# Designing a minibinder against an ESAT-6-like protein

The surface covered by the binder was a long, mostly helical face of an ESAT-6-like protein from Mycobacteriaceae. Aliphatic and aromatic side chains ran along it, flanked by charged ones, with a tryptophan in a loop at one end. The binder was a miniprotein of 87 residues in three helices.

Target sequence: MAVFQNDLALLDSTAKKIDGKYQEFTAMQSQLRDRVAVGTSTWQGQARHAFDEAMARFDQEMGDIQKVLIGIHDTMESNKRRIQEMDESQTF

Starting binder: MSERDRAGRDWRRAIRELLRSLDTDELVELIRKIVEALRRPTARPGPGGGPEEDARRARVLRQAERAYEKARSVQRRKDELIRRLER

Folding the sequences together gives this model.
Amino acid sequence: MAVFQNDLALLDSTAKKIDGKYQEFTAMQSQLRDRVAVGTSTWQGQARHAFDEAMARFDQEMGDIQKVLIGIHDTMESNKRRIQEMDESQTF
Amino acid sequence: MSERDRAGRDWRRAIRELLRSLDTDELVELIRKIVEALRRPTARPGPGGGPEEDARRARVLRQAERAYEKARSVQRRKDELIRRLER
Repeated sequence: MAVFQNDLALLDSTAKKIDGKYQEFTAMQSQLRDRVAVGTSTWQGQARHAFDEAMARFDQEMGDIQKVLIGIHDTMESNKRRIQEMDESQTF
Repeated sequence: MSERDRAGRDWRRAIRELLRSLDTDELVELIRKIVEALRRPTARPGPGGGPEEDARRARVLRQAERAYEKARSVQRRKDELIRRLER
């Protein structure tokens, strides 16, 4: 129990830090898109193409991470609620 | 040096600076901590233990491991983007 409770506290605090990091990443993605739009007249050919492809994959992978982290957080919150309901039913 | 060439270099430098400010190493480390915490054996006296909790914990562990691999991929993608902007 104590080890599991410490794990949940660690997971919760770490998940909050990841949420903050993801918000930073999302803001950076927006700035990148804006700067790419400004720079398209100065980039041509294969280098521009390669950058666009890598940027699209970067966006996709960031979205995938966010979805997984949201799922982990929801699962942890559901586990905490279930444990709390068990404790309440046992005491009253 | 033409105005387009200078604008191109300035734009690339600005994006490289943005990418460098993104601490993908910290992201990978944070997710690694989740994976390691979930891999630790647990003592299970009282409520919150049992086979159902073990199954849920195992499922969350697999999700965290997938997130870890994706975070490492993002780290590699950042490095690739920086390299492409150095030309």

All structures and outcomes here were computed, and none came from an experiment. Each mutant was built from the current lead, the best design up to that point, and compared with it. Mutations always refer to the binder.

## 1. L18D, T24V, A71H, S73R

With L18D, T24V, A71H and S73R, the modelled interface improved. In helix 1, L18 had rested against target M28 and Q31. Aspartate kept M28, hydrogen-bonded to Q31 and formed a salt bridge with target R35, plausibly suiting this polar edge. In helix 3, R73 lay against target E61, replacing serine's hydrogen bond. Positions 24 and 71 made little or no contact before or after. No mutation could be credited individually, and all four entered the current lead.

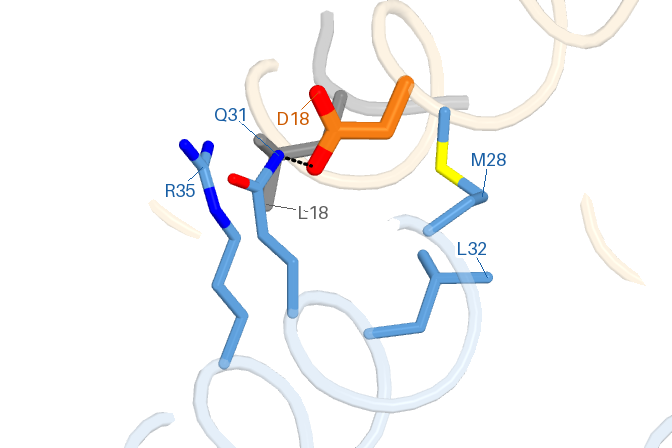
L18D beside target M28, Q31, L32 and R35, with the old side chain gray, the new one orange and target residues blue. The close-ups each come from a single predicted structure, whose polar contacts are dashed; the text goes by what most predictions agree on, which may be fewer bonds.

## 2. E26D, R77A, L85R

The modelled interface deteriorated sharply with E26D, R77A and L85R, leaving no reliable binding pose. Binder E26 had paired with target K21, R77 had lain along target R57 and F58, and L85 had touched target F51. Shortening the first two side chains and placing a charge beside an aromatic ring could each have contributed.

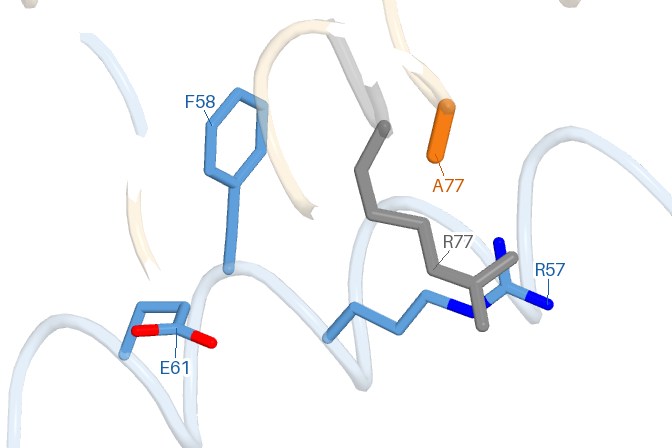
R77A with target R57, F58 and E61.

## 3. D18Y, D23W, I34K

Combining D18Y, D23W and I34K caused a large deterioration, and the binder could not be placed with confidence. Tyrosine removed the charge that had paired with target R35, while lysine replaced a helix 2 isoleucine nestled against target T14 and I18, a poor setting for a charge. Loop residue D23 had only grazed the target.

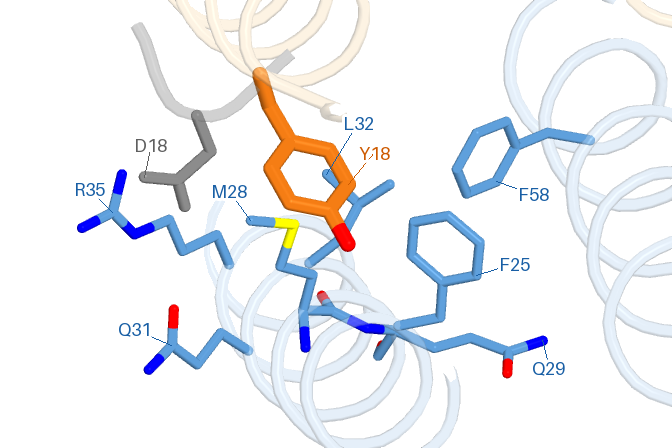
D18Y among target F25, M28, Q29, Q31, L32, R35 and F58.

## 4. R12W, R77F, K78D, E80A

The mutant carrying R12W, R77F, K78D and E80A had a much poorer modelled interface and no dependable pose. Of the original residues, only R77 had made substantial contact, with target R57 and F58. R12, K78 and E80 had brushed target W43, F58 and A54, respectively. These contacts did not identify a culprit.

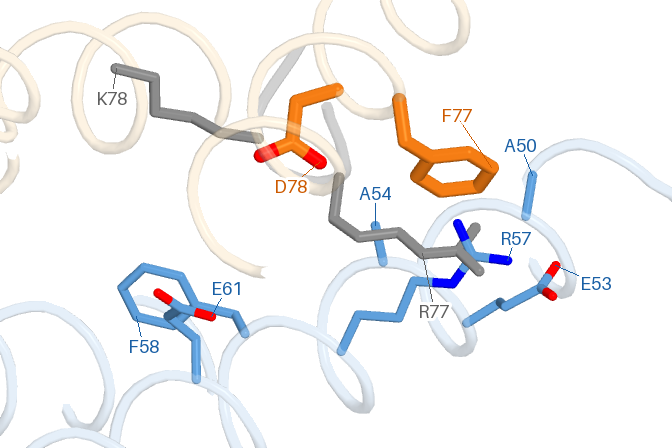
R77F and K78D near target A50, E53, A54, R57, F58 and E61.

## 5. L19Q, E26K, I34T

After L19Q, E26K and I34T, the modelled interface deteriorated severely and the pose became uncertain. Binder L19 had packed against target L32 and F58, and I34 against target T14 and I18. Both became more polar, probably weakening hydrophobic packing. E26K also put a positive charge where glutamate had paired with target K21.

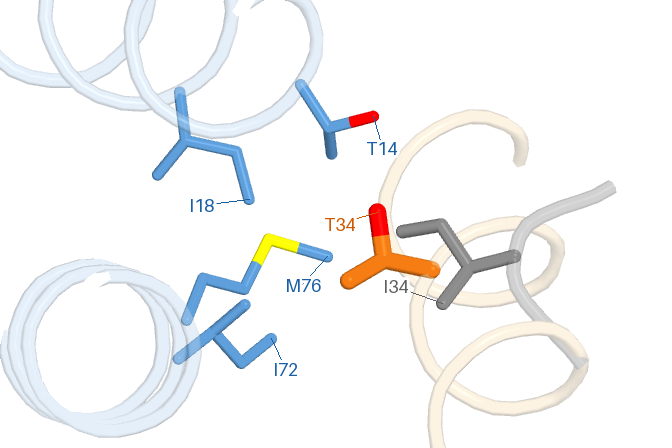
I34T with target T14, I18, I72 and M76.

## 6. L27M, E52Y, R73S, L85F

L27M, E52Y, R73S and L85F together brought a steep deterioration, with no credible pose. L27 had fitted against target F25, I65 and L69, and L85 against target F51. Their replacements were still hydrophobic, so shape may have mattered. R73S restored the starting serine beside target E61, and E52 had lacked a stable partner.

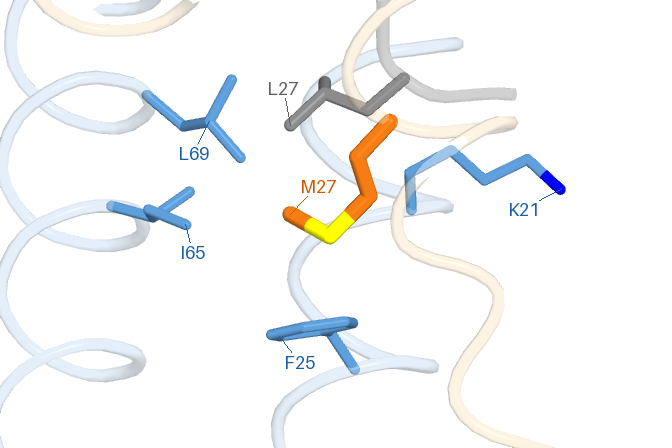
L27M with target K21, F25, I65 and L69.

## 7. R4K

R4K left the modelled interface essentially unchanged. Neither arginine nor lysine at this helix 1 position held a lasting contact with the target, and the charge was conserved. Elsewhere, binder Q63 gained a hydrogen bond to the backbone of target I72 and R77 settled against target E61, without net benefit. The mutation was not kept.

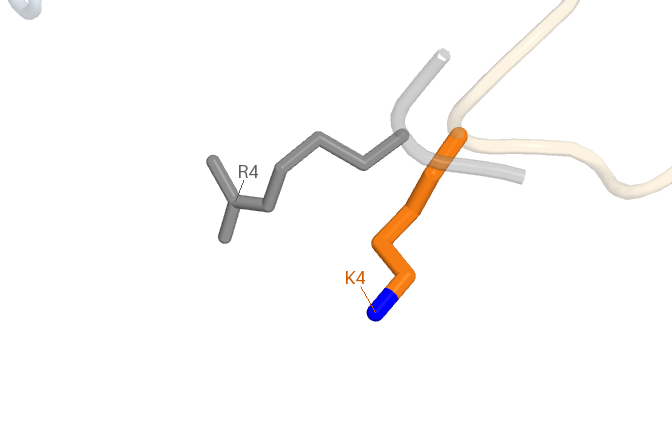
R4K, with the old binder laid onto the new pose and no target residue close enough to draw.

## 8. R12Y

On its own, R12Y made the modelled interface deteriorate greatly. Arginine had only skimmed target W43, whereas tyrosine packed against it and formed a hydrogen bond. Binder W11 also gained contacts with target R35 and V36, while D18 lost its hydrogen bond to target Q31. These changes did not explain so large a decline, but they showed that added contacts need not mean a better design.

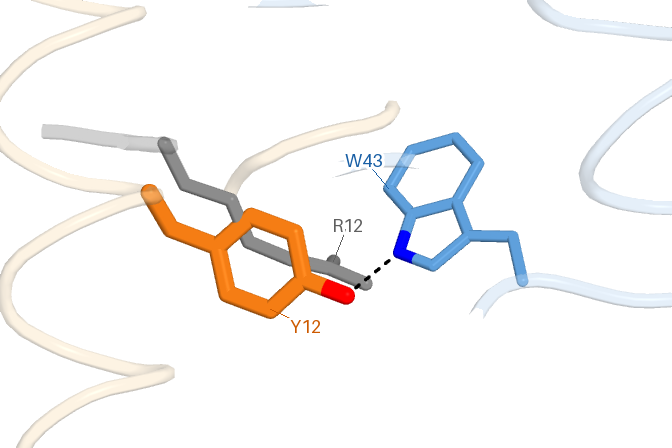
R12Y beside target W43.

## 9. A14W, Q63F, R66I, R84W

The modelled interface deteriorated with A14W, Q63F, R66I and R84W. Binder W14 lay against target R35, as alanine had. In helix 3, F63 extended glutamine's contact with target I72 to V68 and G71, and I66 packed against V68, which arginine had scarcely reached. W84 added target A47 and A50 to the existing F51 contact. The broader hydrophobic coverage gave no clear reason for the decline.

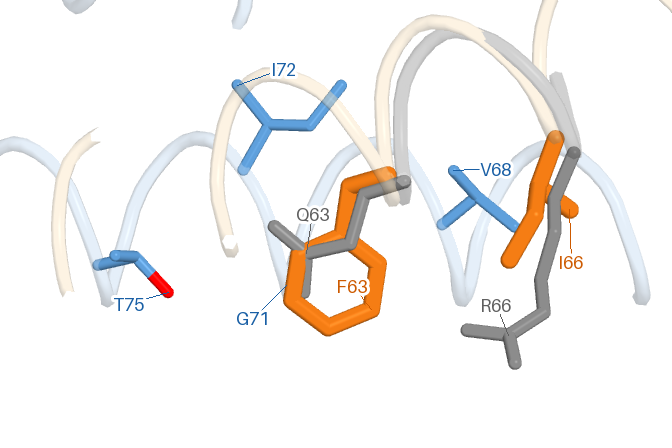
Q63F and R66I with target V68, G71, I72 and T75.

## 10. K78F

The single mutation K78F produced a major deterioration, and no trustworthy pose remained. Lysine in helix 3 had made only glancing contact with target F58. A neighbouring aromatic ring might have seemed a natural partner for phenylalanine, but the swap was very costly, for reasons the contacts did not reveal.

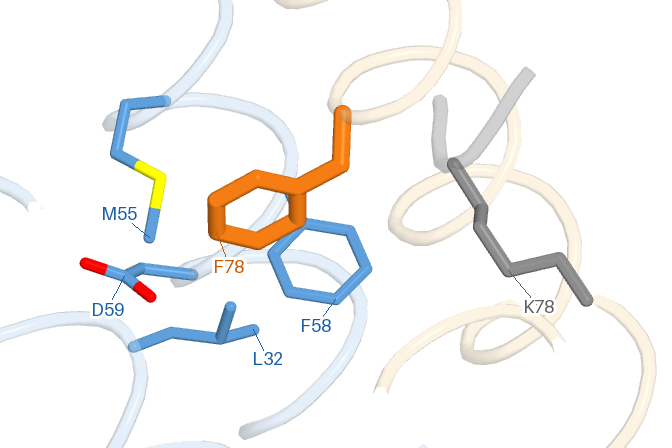
K78F, laid onto the earlier design's pose, with target L32, M55, F58 and D59.

## 11. A14L, D18I, L19Y, R56K

A14L, D18I, L19Y and R56K gave a far poorer modelled interface, without a convincing pose. Isoleucine could not reproduce aspartate's polar bonds to target Q31 and R35, and tyrosine may have fitted badly in leucine's place against target L32 and F58. A14L added bulk beside target R35, while R56K retained a positive charge where arginine had approached target R82.

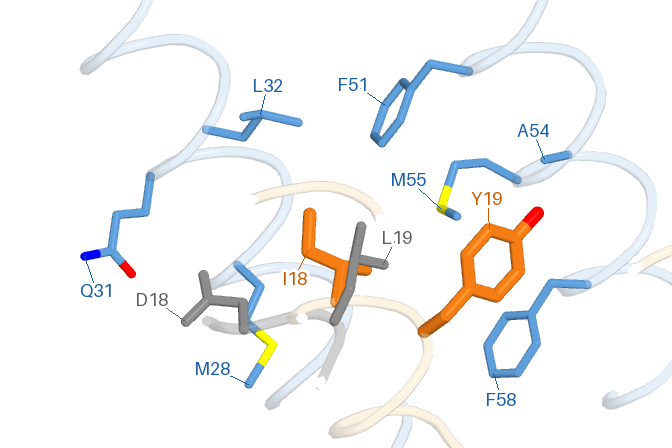
D18I and L19Y with target M28, Q31, L32, F51, A54, M55 and F58.

## 12. D18E, R44K, V74I, L81K

With D18E, R44K, V74I and L81K, the modelled interface deteriorated drastically and the binder's placement became unreliable. The likeliest cause was L81K, which introduced a charge where leucine had met target F51, A54, M55 and F58. The other changes were conservative: a longer acid facing target R35, a slightly larger side chain by target E61 and M62, and a loop swap without a target partner.

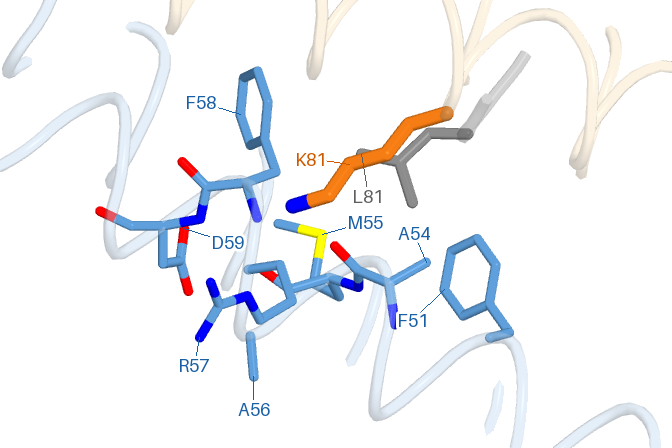
L81K, laid onto the earlier design's pose, with target F51, A54, M55, A56, R57, F58 and D59.

## 13. W11R, D18L, V74I

The modelled interface held roughly level under W11R, D18L and V74I. R11 touched target V38 and G39, where tryptophan had covered G39, T40 and W43. L18 traded the polar bonds for packing on target M28, Q31 and L32, and I74 added target I65 to valine's contacts. Neither the tryptophan nor the salt bridge was therefore indispensable in this combination. The current lead stayed in place.

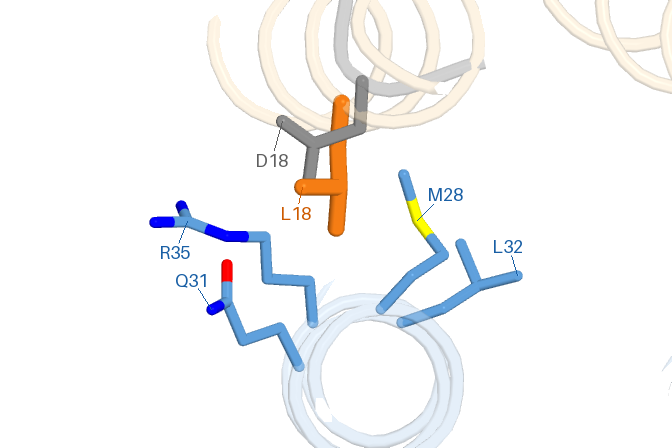
D18L with target M28, Q31, L32 and R35.

## 14. I34Y, R44E, E52D, K78F

A large deterioration followed I34Y, R44E, E52D and K78F, and no pose could be trusted. K78F had already done comparable damage alone. Tyrosine may also have been awkward in isoleucine's place against target T14 and I18, but its effect could not be separated. R44 and E52 had made no consistent target contact.

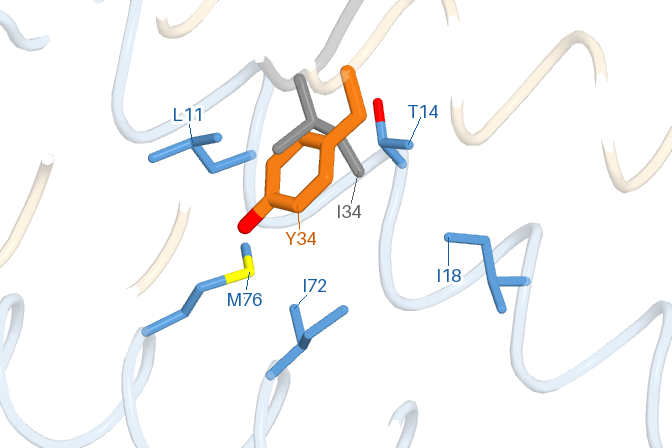
I34Y with target L11, T14, I18, I72 and M76.

## 15. L22I

L22I improved the modelled interface. This residue, in the loop between helices 1 and 2, touched target F25, M28, F58 and M62 both before and after. Moving the branch closer to the backbone presumably gave a better fit to the same hydrophobic patch. Elsewhere, binder V74 gained target I65 and R77 gained target A54, while D18 lost target M28. The mutant became the current lead.

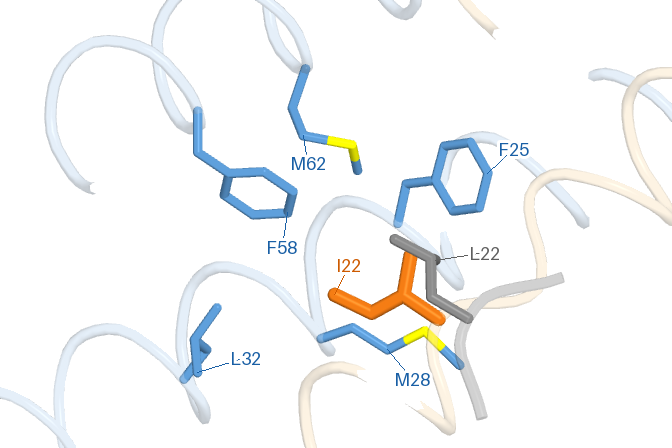
L22I among target F25, M28, L32, F58 and M62.

## 16. R12M, D23W, A37I, K78W

Introducing R12M, D23W, A37I and K78W made the modelled interface deteriorate. I37 reached target D7, L10 and L11, where alanine had lacked a partner. M12 packed more fully against target W43, W78 added target M55 to lysine's F58 contact, and position 23 stayed peripheral. However, the pose shifted, separating binder L19 from target F58 and breaking D18's hydrogen bond to target Q31. Those losses may have outweighed the gains.

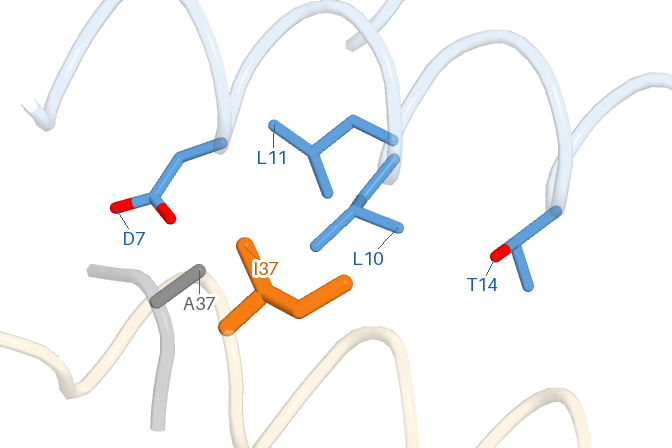
A37I with target D7, L10, L11 and T14.

## 17. L19F, G48V, R77H, L81Q

The modelled interface deteriorated heavily with L19F, G48V, R77H and L81Q, and no well-defined pose emerged. Binder L19, R77 and L81 had all touched target F58, so this patch was altered from several sides. Glutamine probably suited it poorly, and histidine was unlikely to preserve arginine's salt bridge with target E61. Loop residue G48 had been at the fringe of the interface.

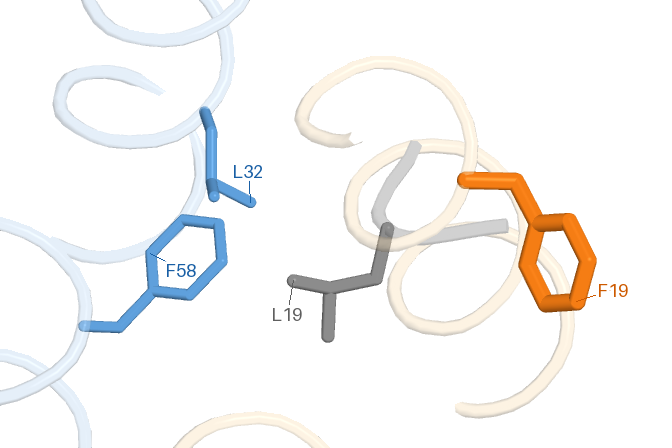
L19F, laid onto the earlier design's pose, with target L32 and F58.

## 18. I15V, L19V, R77F

I15V, L19V and R77F led to a poorer modelled interface. V15 kept target R35 and V36 and added L32, but the shorter V19 held target L32 without reaching F58. F77 packed on target R57, F58 and E61, giving up A54 and the E61 salt bridge, although binder K70 and R73 now paired with E61. Lost packing was a plausible cause, as binder L27, A67 and L85 also shed contacts.

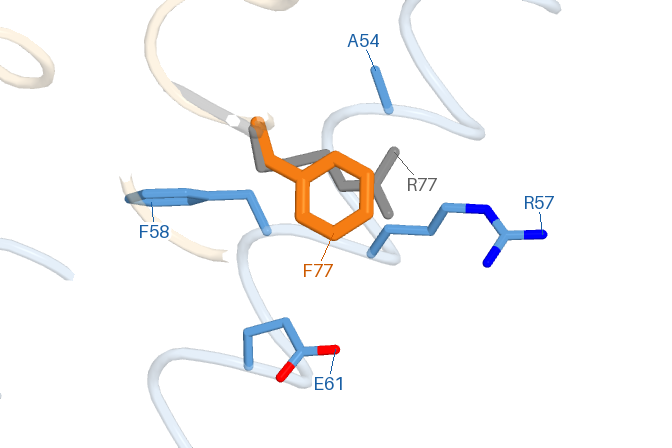
R77F with target A54, R57, F58 and E61.

## 19. W11H, A64W, R66I

With W11H, A64W and R66I, the modelled interface improved. In helix 3, A64 had hardly reached target I72, whereas tryptophan spanned target L11, T14, A15, I18 and I72, apparently filling unused hydrophobic space. H11 gave up target T40 and W43 but hydrogen-bonded to the backbone of R35 and G39. I66 packed on target V68, as it had in mutant 9.

The pose shifted, and binder L19 lost target F58 while L27 left target I65 and L69, so those contacts were not essential. The mutations' separate contributions remained unknown, and all three joined the current lead.

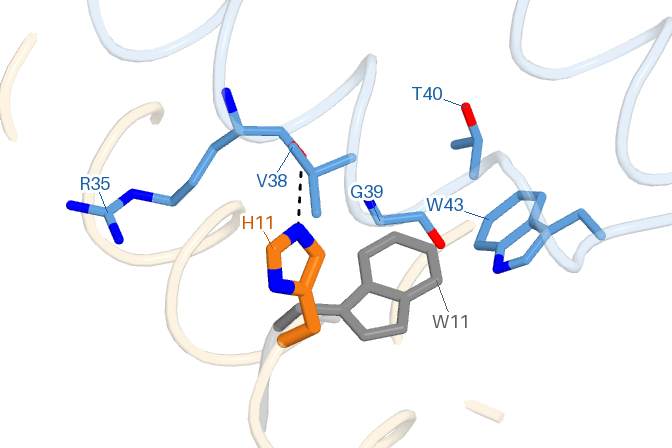
W11H with target R35, V38, G39, T40 and W43.

## The resulting design

Mutant 19 was the best design overall, with a confidently predicted interface that was greatly improved over the start. It carried W11H, L18D, L22I, T24V, A64W, R66I, A71H and S73R.

Final binder: MSERDRAGRDHRRAIREDLRSIDVDELVELIRKIVEALRRPTARPGPGGGPEEDARRARVLRQWEIAYEKHRRVQRRKDELIRRLER

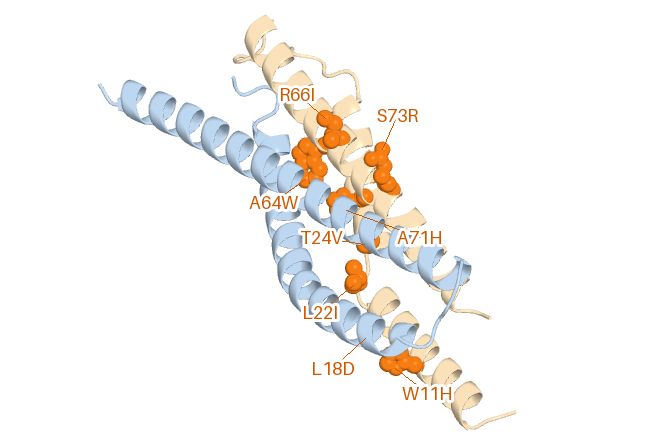
The whole final complex, with the target pale blue, the binder pale orange and side chains that differ from the start as orange spheres.

## What the target wanted from a binder

The predictions favored aliphatic side chains along the target's hydrophobic stripe: binder L19 against target L32, I22 against F25, M28 and F58, L27 and I34 along the target's first helix, V74 against M62 and I65, and L81 and L85 around F51. Isoleucine at 22 was the only gain traced to a single mutation. The best model also placed a large aromatic residue at 64, between target I18 and I72.

At the edges, the favored design used polar partners: binder H11 for the backbone of target R35 and G39, D18 for Q31 and R35, and R77 for E61. Positions 11 and 18 tolerated other chemistry, whereas every mutant that replaced R77 deteriorated.

The predictions argued most directly against R12Y and K78F, each very damaging alone. They also disfavored polar or charged residues at 19, 34 and 81, although that evidence came from combined mutations. Extra bulk was no general remedy, since several mutants gained hydrophobic contacts and still had poorer modelled interfaces.